The target is the Stage 0 sporulation protein A homolog from Bacillota.

Target sequence: MNINEMTVLICDDSMFARKKLSMSISGFGVKAVYEAADGEEAVSKYKEFKPDVVFMDIIMPKVTGIEALKQIIAEDPDAKVIMASSVGTQSHLKDALKSGAVDFLQKPIADNDALNVLENVAKGVL

Starting antibody Fv, with heavy (HC) and light (LC) chains each numbered sequentially: VH: EVQLVQSGAEVKKPGSSVKVSCKASGYTLIITPINWVRQAPGQGLEWMGEIIIKFNFTFYAQKFQGRVTITADKSTSTAYMELSSLRSEDTAVYYCARASREARKRGVLDYWGQGTTVTVSS VL: DIQMTQSPSSLSASVGDRVTITCRISENIGDELAWYQQKPGKAPKLLIYAADNLDDGVPSRFSGSGSGTDFTLTISSLQPEDFATYYCQHYYGNVYTFGQGTKLEIK

The two are predicted to dock like this:
């Protein structure tokens, strides 16, 4: 598939981080960008929109990113969820990998890292 | 396809160090944990530790804490295991193995390197 | 570290026999247990994952069972090629452990 056919969901409880990544992803020419501010909203929007790629912050209030990941993978084993983390959460990264995340990016997410993930999903590498 | 290729056999003296390499293929293998497991002659398997190459995150079995150092070179997709202060009981075959990324099998060691024999003798 | 006790340590059996190997774990690990087969001079080969799921290409005479702290590998009708050493391994948490192994010898 081409990047301009892709839909992306961005899940982060920080409005600044979420909007910054949303602007970057939109700038790559994707079909649509959806946003979620917590894990519960992330699961709900995944079910509604079935995005091709999800960027998921590990640490969010209420429902964590790891718990949201588990729920999404239980519903759709083929989901392409990329976890994002601030420094220092090695156990969370390992748990996310064991829970079915396809990749990790360190926050703040660089534009070239986000684009590379989208290209790899579009090629079927991820 | 997944391939794990290890460095060749080594003979070492007590008190020295050994560093074994494990070259993995493919981008996705730098995010997949690479595990180190050893087996002394006639003995069982011992899990030593693991690394996630992309982030250089490591976990070690308590028995080896302080003597083992697991590192990686992302540019060559290669993991390294260094064991220091060698003793005769460290004579073993050392394996690297990939932890599966498949949701149903995640964490199991589904691909293994060929093994590296390390002999410690005076 | 989580303690694992595998039994028996060795076993002699005849072709056609049913063989049972057990693994007991010091804490509840859910189903995060695997079984491996190792033949002399070879790296271990995955047989069973998540306690009771056969890996691809593994003969159906192999089966796994159990959850929590007690796990079993069964070979329903032993074949000559099943002569090997068998290991359980948990992959729960951050630090993993292997059982001591069970050497299966054919009479």
């Amino acid at each position: 598939m081409n990047i301009n056919e892709m839909t992306v969901l961005i899940c982060d409880d920080s409005m600044f981080a979420r909007k910054k990544l949303s602007m970057s992803i939109s700038g790559f020419g994707v079909k649509a960008v959806y946003e979620a501010a917590d894990g519960e909203e992330a699961v709900s929007k995944y079910k509604e929109f079935k995005p091709d790629v999800v960027f998921m912050d590990i640490i969010m209030p209420k429902v964590t990113g790891i718990e949201a990941l588990k729920q999404i993978i239980a519903e759709d084993p083929d989901a392409k969820v990329i976890m994002a983390s601030s420094v220092g959460t090695q156990s969370h990264l390992k748990d996310a990998l064991k829970s079915g995340a396809v990749d990790f990016l360190q926050k703040p997410i660089a534009d070239n890292d986000a684009l590379n993930v989208l290209e790899n999903v579009a090629k079927g590498v991820l | 396809e997944v391939q794990l290729v290890q460095s060749g056999a080594e003979v070492k003296k007590p008190g020295s160090s050994v560093k074994v390499s494990c070259k993995a293929s493919g981008y996705t293998l730098i995010i997949t944990p690479i595990n180190w497991v050893r087996q002394a002659p006639g003995q069982g398997l011992e899990w030593m530790g693991e690394i996630i190459i992309k982030f250089n995150f490591t976990f070690y079995a308590q028995k080896f804490q302080g003597r083992v150092t697991i590192t990686a070179d992302k540019s060559t997709s290669t993991a390294y295991m260094e064991l220091s202060s060698l003793r005769s009981e460290d004579t073993a075959v050392y394996y690297c193995a990939r932890a599966s990324r498949e949701a149903r099998k995640r964490g199991v060691l589904d691909y293994w390197g060929q093994g590296t024999t390390v002999t410690v003798s005076s | 570290d989580i303690q694992m006790t595998q039994s028996p340590s060795s076993l002699s059996a005849s072709v056609g026999d049913r063989v049972t190997i057990t693994c007991r774990i010091s804490e509840n690990i859910g189903d995060e247990l695997a079984w491996y087969q190792q033949k002399p001079g070879k790296a271990p080969k995955l047989l069973i994952y998540a306690a009771d799921n056969l890996d691809d290409g593994v003969p159906s005479r192999f089966s796994g069972s159990g959850s929590g702290t007690d796990f079993t590998l069964t070979i329903s009708s032993l074949q000559p090629e099943d002569f090997a050493t068998y290991y359980c391994q948990h992959y729960y948490g951050n630090v993993y452990t292997f059982g001591q192994g069970t050497k299966l010898e054919i009479k």

All structures and binding effects here come from computation, not measurement.

## Mutant 1: HC Y27N, HC L29Y, LC N94Q

The binder is altered by HC Y27N, HC L29Y and LC N94Q, and its predicted grip tightens. HC Leu29 had no steady contact, whereas HC Tyr29 hydrogen-bonds to target Asp103 and rests against Val125 and Leu126. LC Gln94 keeps a backbone hydrogen bond to target Lys94 and adds contact with Ser91. HC position 27 stays clear of the target. The longer side chains plausibly help, though their effects aren't separated. All three edits enter the working design.

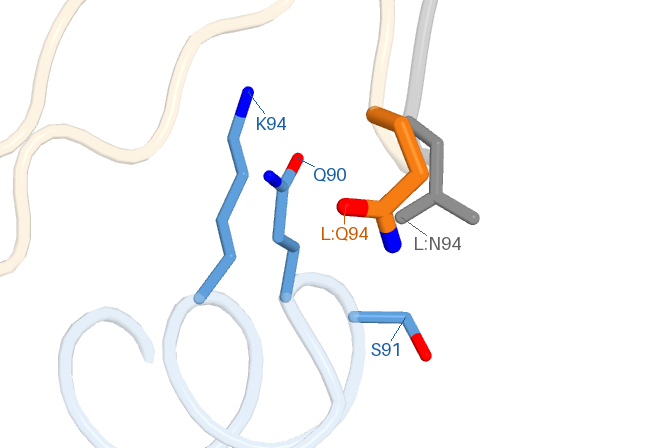
LC N94Q beside target Gln90, Ser91 and Lys94, with the old side chain gray, the new one orange and the target's residues blue. These views use one predicted model apiece and draw its polar contacts as dashes; some don't hold up in repeat predictions, and the text doesn't count them.

## Mutant 2: HC F55Y, LC E32T

HC F55Y with LC E32T is computed to be unfavorable for binding. In CDR-H2, HC Tyr55 gives up the phenylalanine's contact with target Leu93 but hydrogen-bonds to Asp103 and the Phe104 backbone. LC Thr32, short and neutral, loses the glutamate's salt bridge to target Lys98. That loss is a likely culprit, although HC Arg106 also lets go of target Leu97 and Ala101. Neither edit stays.

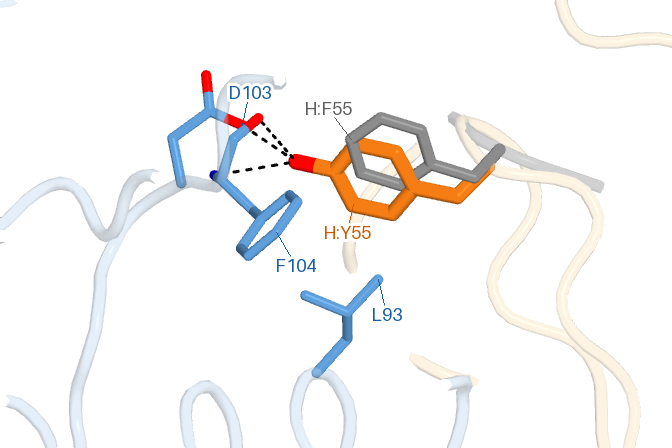
HC F55Y near target Leu93, Asp103 and Phe104.

## Mutant 3: HC F55G, HC G107M

Predicted binding by the HC F55G, HC G107M mutant surpasses that of the working design. HC Gly55 forfeits the ring's packing against target Leu93 and Phe104. In CDR-H3, though, HC Met107 reaches the target helix at Lys94, Leu97 and Lys98, where glycine made no steady contact. A flexible, nonpolar side chain suits leucine and the hydrocarbon stems of lysines, so this gain probably outweighs the lost ring. Both edits carry forward.

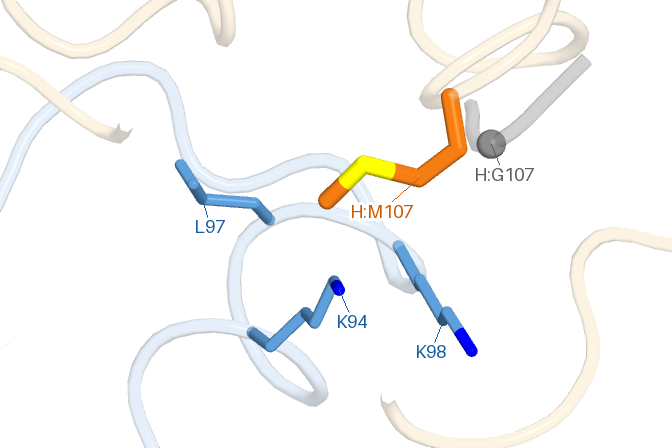
HC G107M with target Lys94, Leu97 and Lys98.

## Mutant 4: HC R106N, LC Y91R, LC G93S

HC R106N, LC Y91R and LC G93S together are predicted to bind far more loosely than the working design. HC Arg106 lay along target Leu97, Lys98 and Gly100 and hydrogen-bonded to the Gly100 and Ala101 backbone. LC Tyr91 and LC Gly93 held target Lys98 through their backbones. The mutant can't be placed reliably, so its contacts are unknown. Asparagine may be too short, and the new arginine may repel that lysine. The edits are dropped.

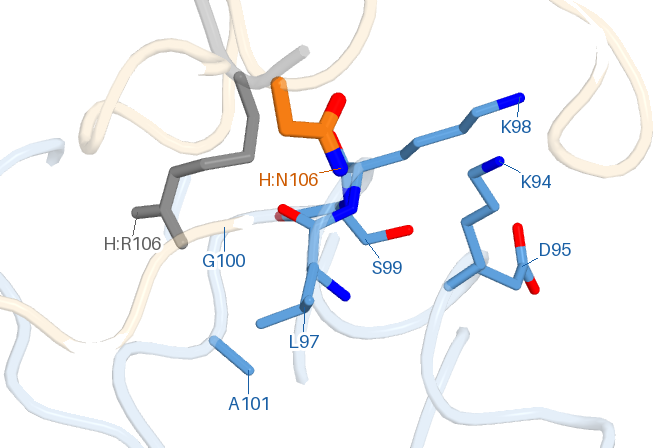
HC R106N, overlaid on the earlier pose, near target Leu97, Lys98, Gly100 and Ala101.

## Mutant 5: HC F57K, LC E32L

For the HC F57K, LC E32L mutant, predicted affinity falls sharply. HC Phe57 covered target Gln90 and Leu93, and LC Glu32 paired with target Lys98. No trustworthy binding arrangement emerges. Trading a ring for a positive charge while removing an acid would plausibly be costly against a lysine-bearing helix. The working design stands.

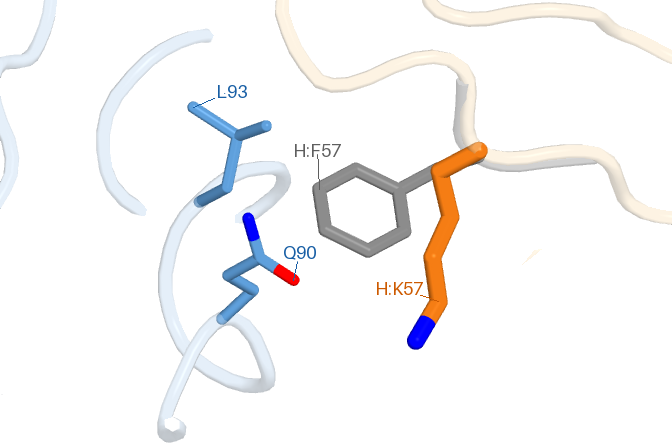
HC F57K, overlaid on the earlier pose, beside target Gln90 and Leu93.

## Mutant 6: HC E50Y, HC I52L

When it comes to HC E50Y and HC I52L, modelled binding gets much worse. HC Tyr50 still touches target Lys94 but cannot replace the glutamate's salt bridge. HC Leu52 meets target Leu93, as isoleucine did. The binder shifts, pulling HC Phe57 off target Leu93 and HC Arg106 off Leu97. The missing charge pair looks the likelier cause, and both edits are discarded.

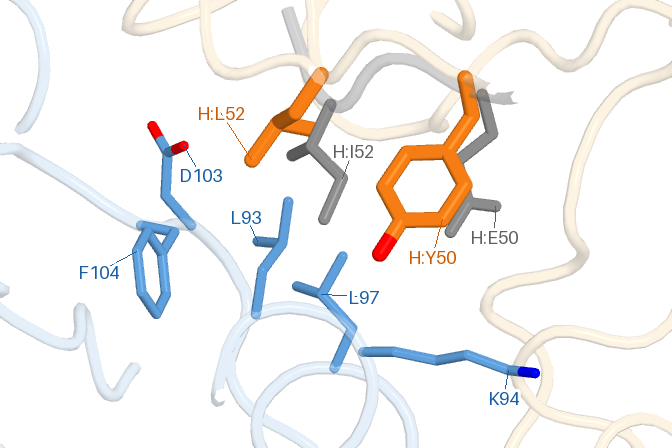
HC I52L and HC E50Y near target Leu93, Lys94 and Leu97, with the old binder overlaid on the new pose.

## Mutant 7: HC K54I, LC Y92W, LC Q94W

HC K54I, LC Y92W and LC Q94W greatly loosen the predicted grip. HC Lys54 formed a salt bridge with target Asp103 and a hydrogen bond to the Phe104 backbone, and an isoleucine side chain can do neither. LC Tyr92 only grazed target Lys98, while the LC Gln94 backbone bonded to target Lys94. Two tryptophans might crowd CDR-L3, but the mutant's placement is too uncertain to tell. None is kept.

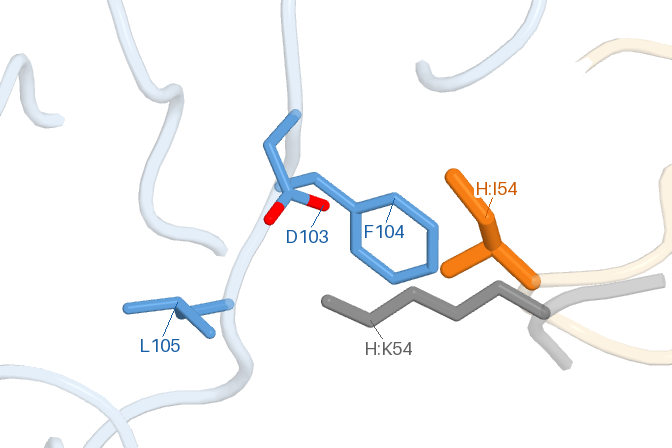
HC K54I, overlaid on the earlier pose, by target Asp103, Phe104 and Leu105.

## Mutant 8: HC I31F, LC Y96F

The computed effect of HC I31F plus LC Y96F is unfavorable. HC Phe31 keeps isoleucine's contacts with target Leu97, Val102, Asp103 and Phe104, and adds Leu93. LC Phe96 still leans on target Lys94, but without the tyrosine hydroxyl it loses the hydrogen bond. The extra nonpolar contact apparently doesn't compensate, or the larger ring itself fits poorly. The working design is unchanged.

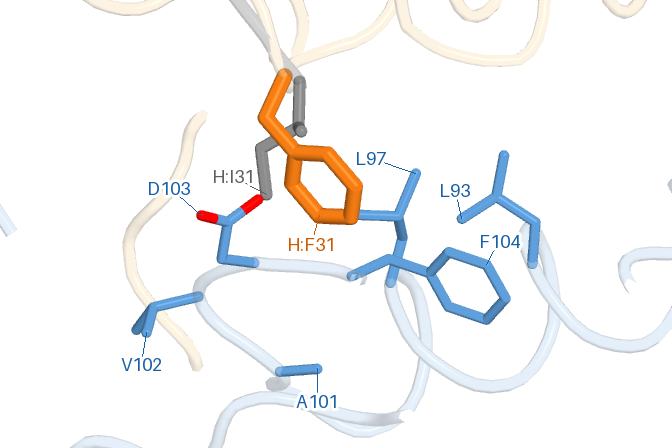
HC I31F among target Leu93, Leu97, Val102, Asp103 and Phe104.

## Mutant 9: HC Y29K, LC G93P

Predicted binding with HC Y29K and LC G93P trails the working design by a wide margin. HC Tyr29 engaged target Asp103 and Leu126, but the lysine merely brushes Val125, forming no salt bridge with the aspartate. LC Pro93 touches target Lys98, yet its backbone hydrogen bond switches from that residue to Lys94, and the binder moves. Both the lost ring and proline's rigidity in CDR-L3 could contribute. Neither edit is retained.

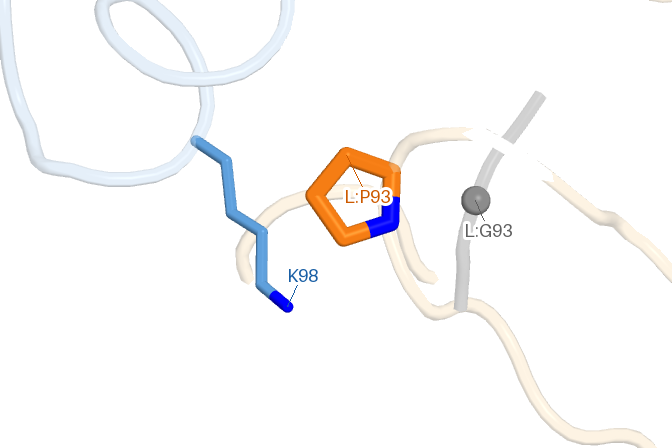
LC G93P next to target Lys98.

## Mutant 10: HC G55Y, HC S100G

HC G55Y with HC S100G probably binds more tightly than the working design, going by the prediction. Where glycine offered no contact, HC Tyr55 sits against target Leu93 and hydrogen-bonds to the Phe104 backbone. HC position 100 makes no steady contact either way, though glycine could affect the CDR-H3 shape. Tyrosine also appeared in mutant 2, so its apparent benefit here supports suspecting LC E32T there. Both edits join the working design.

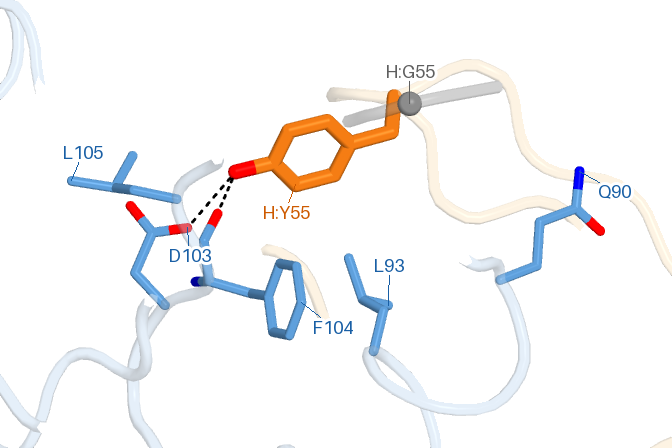
HC G55Y near target Leu93, Asp103 and Phe104.

## Mutant 11: HC I53E, HC A103R, HC R104Y

With HC I53E, HC A103R and HC R104Y, expected affinity falls. HC position 53 remains out of contact. HC Ala103 touched target Ile73, while the arginine bonds to the backbone of target Ala79 and Gly100 and approaches the like-charged Lys80. HC Tyr104 engages target Ile73 and Pro77, where arginine had no steady partner. Repulsion may offset these gains, and HC Arg106 also loses target Gly100. The edits are set aside.

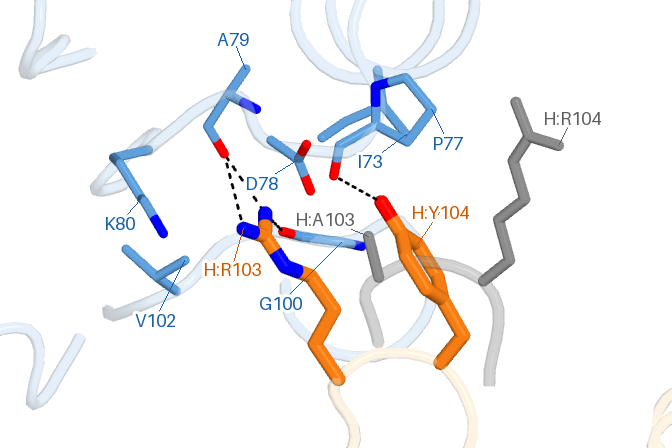
HC A103R and HC R104Y near target Ile73, Pro77, Ala79, Lys80 and Gly100.

## Mutant 12: HC A103R, HC R104Y

With just HC A103R and HC R104Y, predicted binding gets worse, so the previous decline doesn't require HC I53E. HC Tyr104 again takes over target Ile73 from HC Ala103. HC Arg103 bonds to the target backbone from Pro77 to Ala79, but still sits near Lys80. The recurring positive charge there may cost more than the hydrogen bonds return. The pair is not adopted.

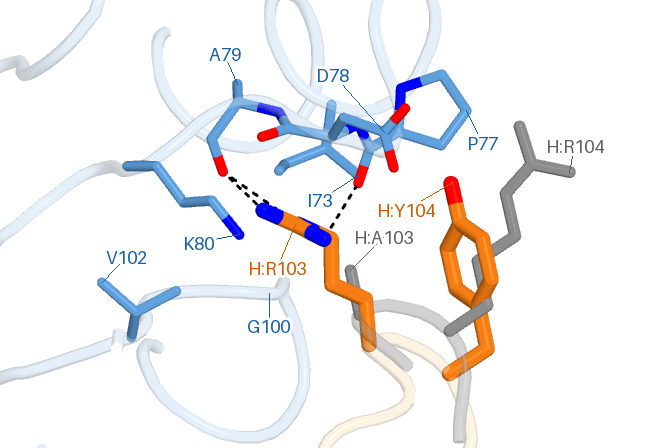
HC A103R and HC R104Y beside target Ile73, Pro77, Asp78, Ala79 and Lys80.

## Mutant 13: HC I31V, HC I34M

HC I31V and HC I34M leave the predicted grip about as it was. HC Val31 retains target Leu97 and Asp103 and trades Val102 for Leu93, while HC position 34 stays off the interface. A slightly smaller branched side chain seems to serve this largely nonpolar patch equally well. The working design stays as is.

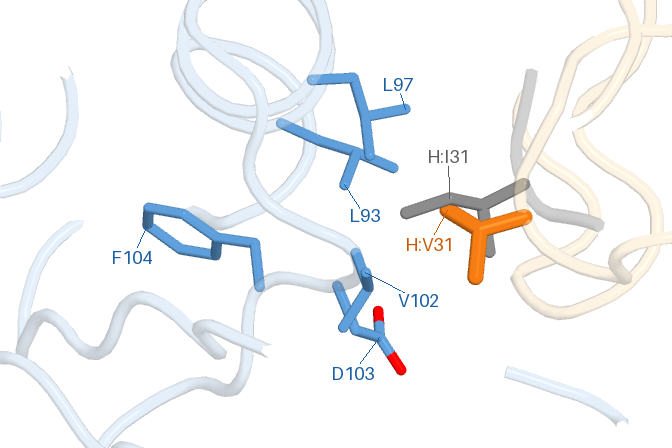
HC I31V with target Leu93, Leu97, Val102 and Asp103.

## Mutant 14: HC A103P, HC M107G

HC A103P with HC M107G is computed to be unfavorable. HC Pro103 keeps alanine's contact with target Ile73 and adds Pro77, but HC Gly107 abandons the methionine's packing on target Lys94, Leu97 and Lys98. Together with mutant 3, this suggests the methionine matters, although proline may carry its own cost. Neither edit is kept.

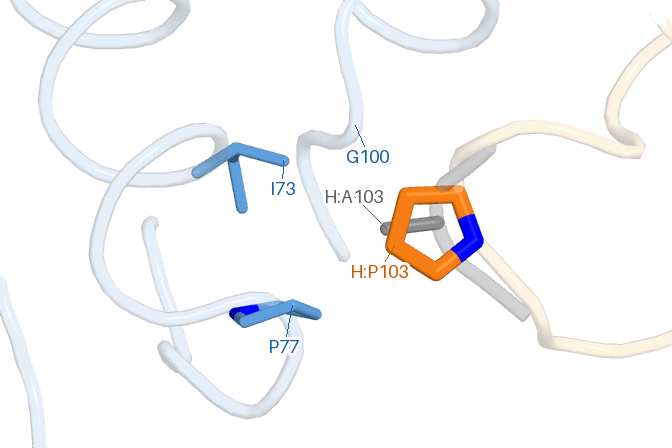
HC A103P near target Ile73, Pro77 and Gly100.

## What the predictions favor

The best design overall is mutant 10, which carries HC Y27N, F55Y, L29Y, S100G and G107M, plus LC N94Q. It is predicted to bind far better than the starting antibody, with moderate confidence in the modelled interface.

Its sequence: VH: EVQLVQSGAEVKKPGSSVKVSCKASGNTYIITPINWVRQAPGQGLEWMGEIIIKYNFTFYAQKFQGRVTITADKSTSTAYMELSSLRSEDTAVYYCARAGREARKRMVLDYWGQGTTVTVSS VL: DIQMTQSPSSLSASVGDRVTITCRISENIGDELAWYQQKPGKAPKLLIYAADNLDDGVPSRFSGSGSGTDFTLTISSLQPEDFATYYCQHYYGQVYTFGQGTKLEIK

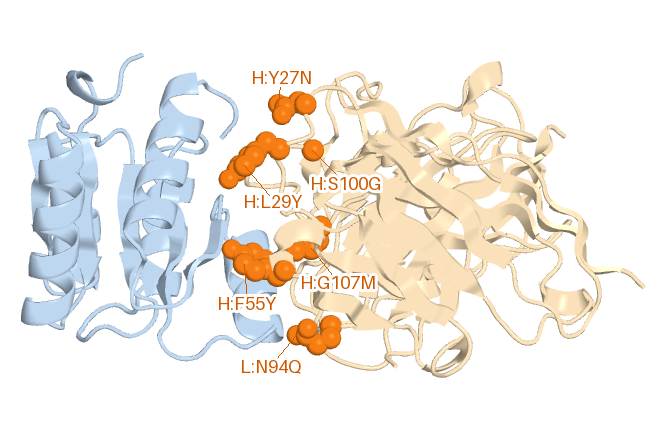
The whole final complex, with the target pale blue, the binder pale orange and side chains that differ from the start as orange spheres.

Most edits came in groups, so individual preferences are inferences. The predictions favor complementary charges: HC Glu50 for target Lys94, LC Glu32 for target Lys98, and HC Lys54 for target Asp103. The hydroxyl of LC Tyr96 and the CDR-L3 backbone add hydrogen bonds to the target's lysines.

Around those pairs, the target helix wants nonpolar cover from HC Ile52, Tyr55, Phe57, Phe59 and Met107, with isoleucine or valine at HC position 31. At the edges, the models favor an aromatic HC Tyr29 against target Leu126 and a long HC Arg106 reaching the backbone of target Gly100 and Ala101.

Avoid removing the salt bridges, since every mutant that does so is predicted to bind worse. Be equally wary of stripping HC Met107, adding positive charge at HC position 103 near target Lys80, or putting tryptophan, arginine or proline into CDR-L3. Extra contacts alone don't ensure better predicted binding.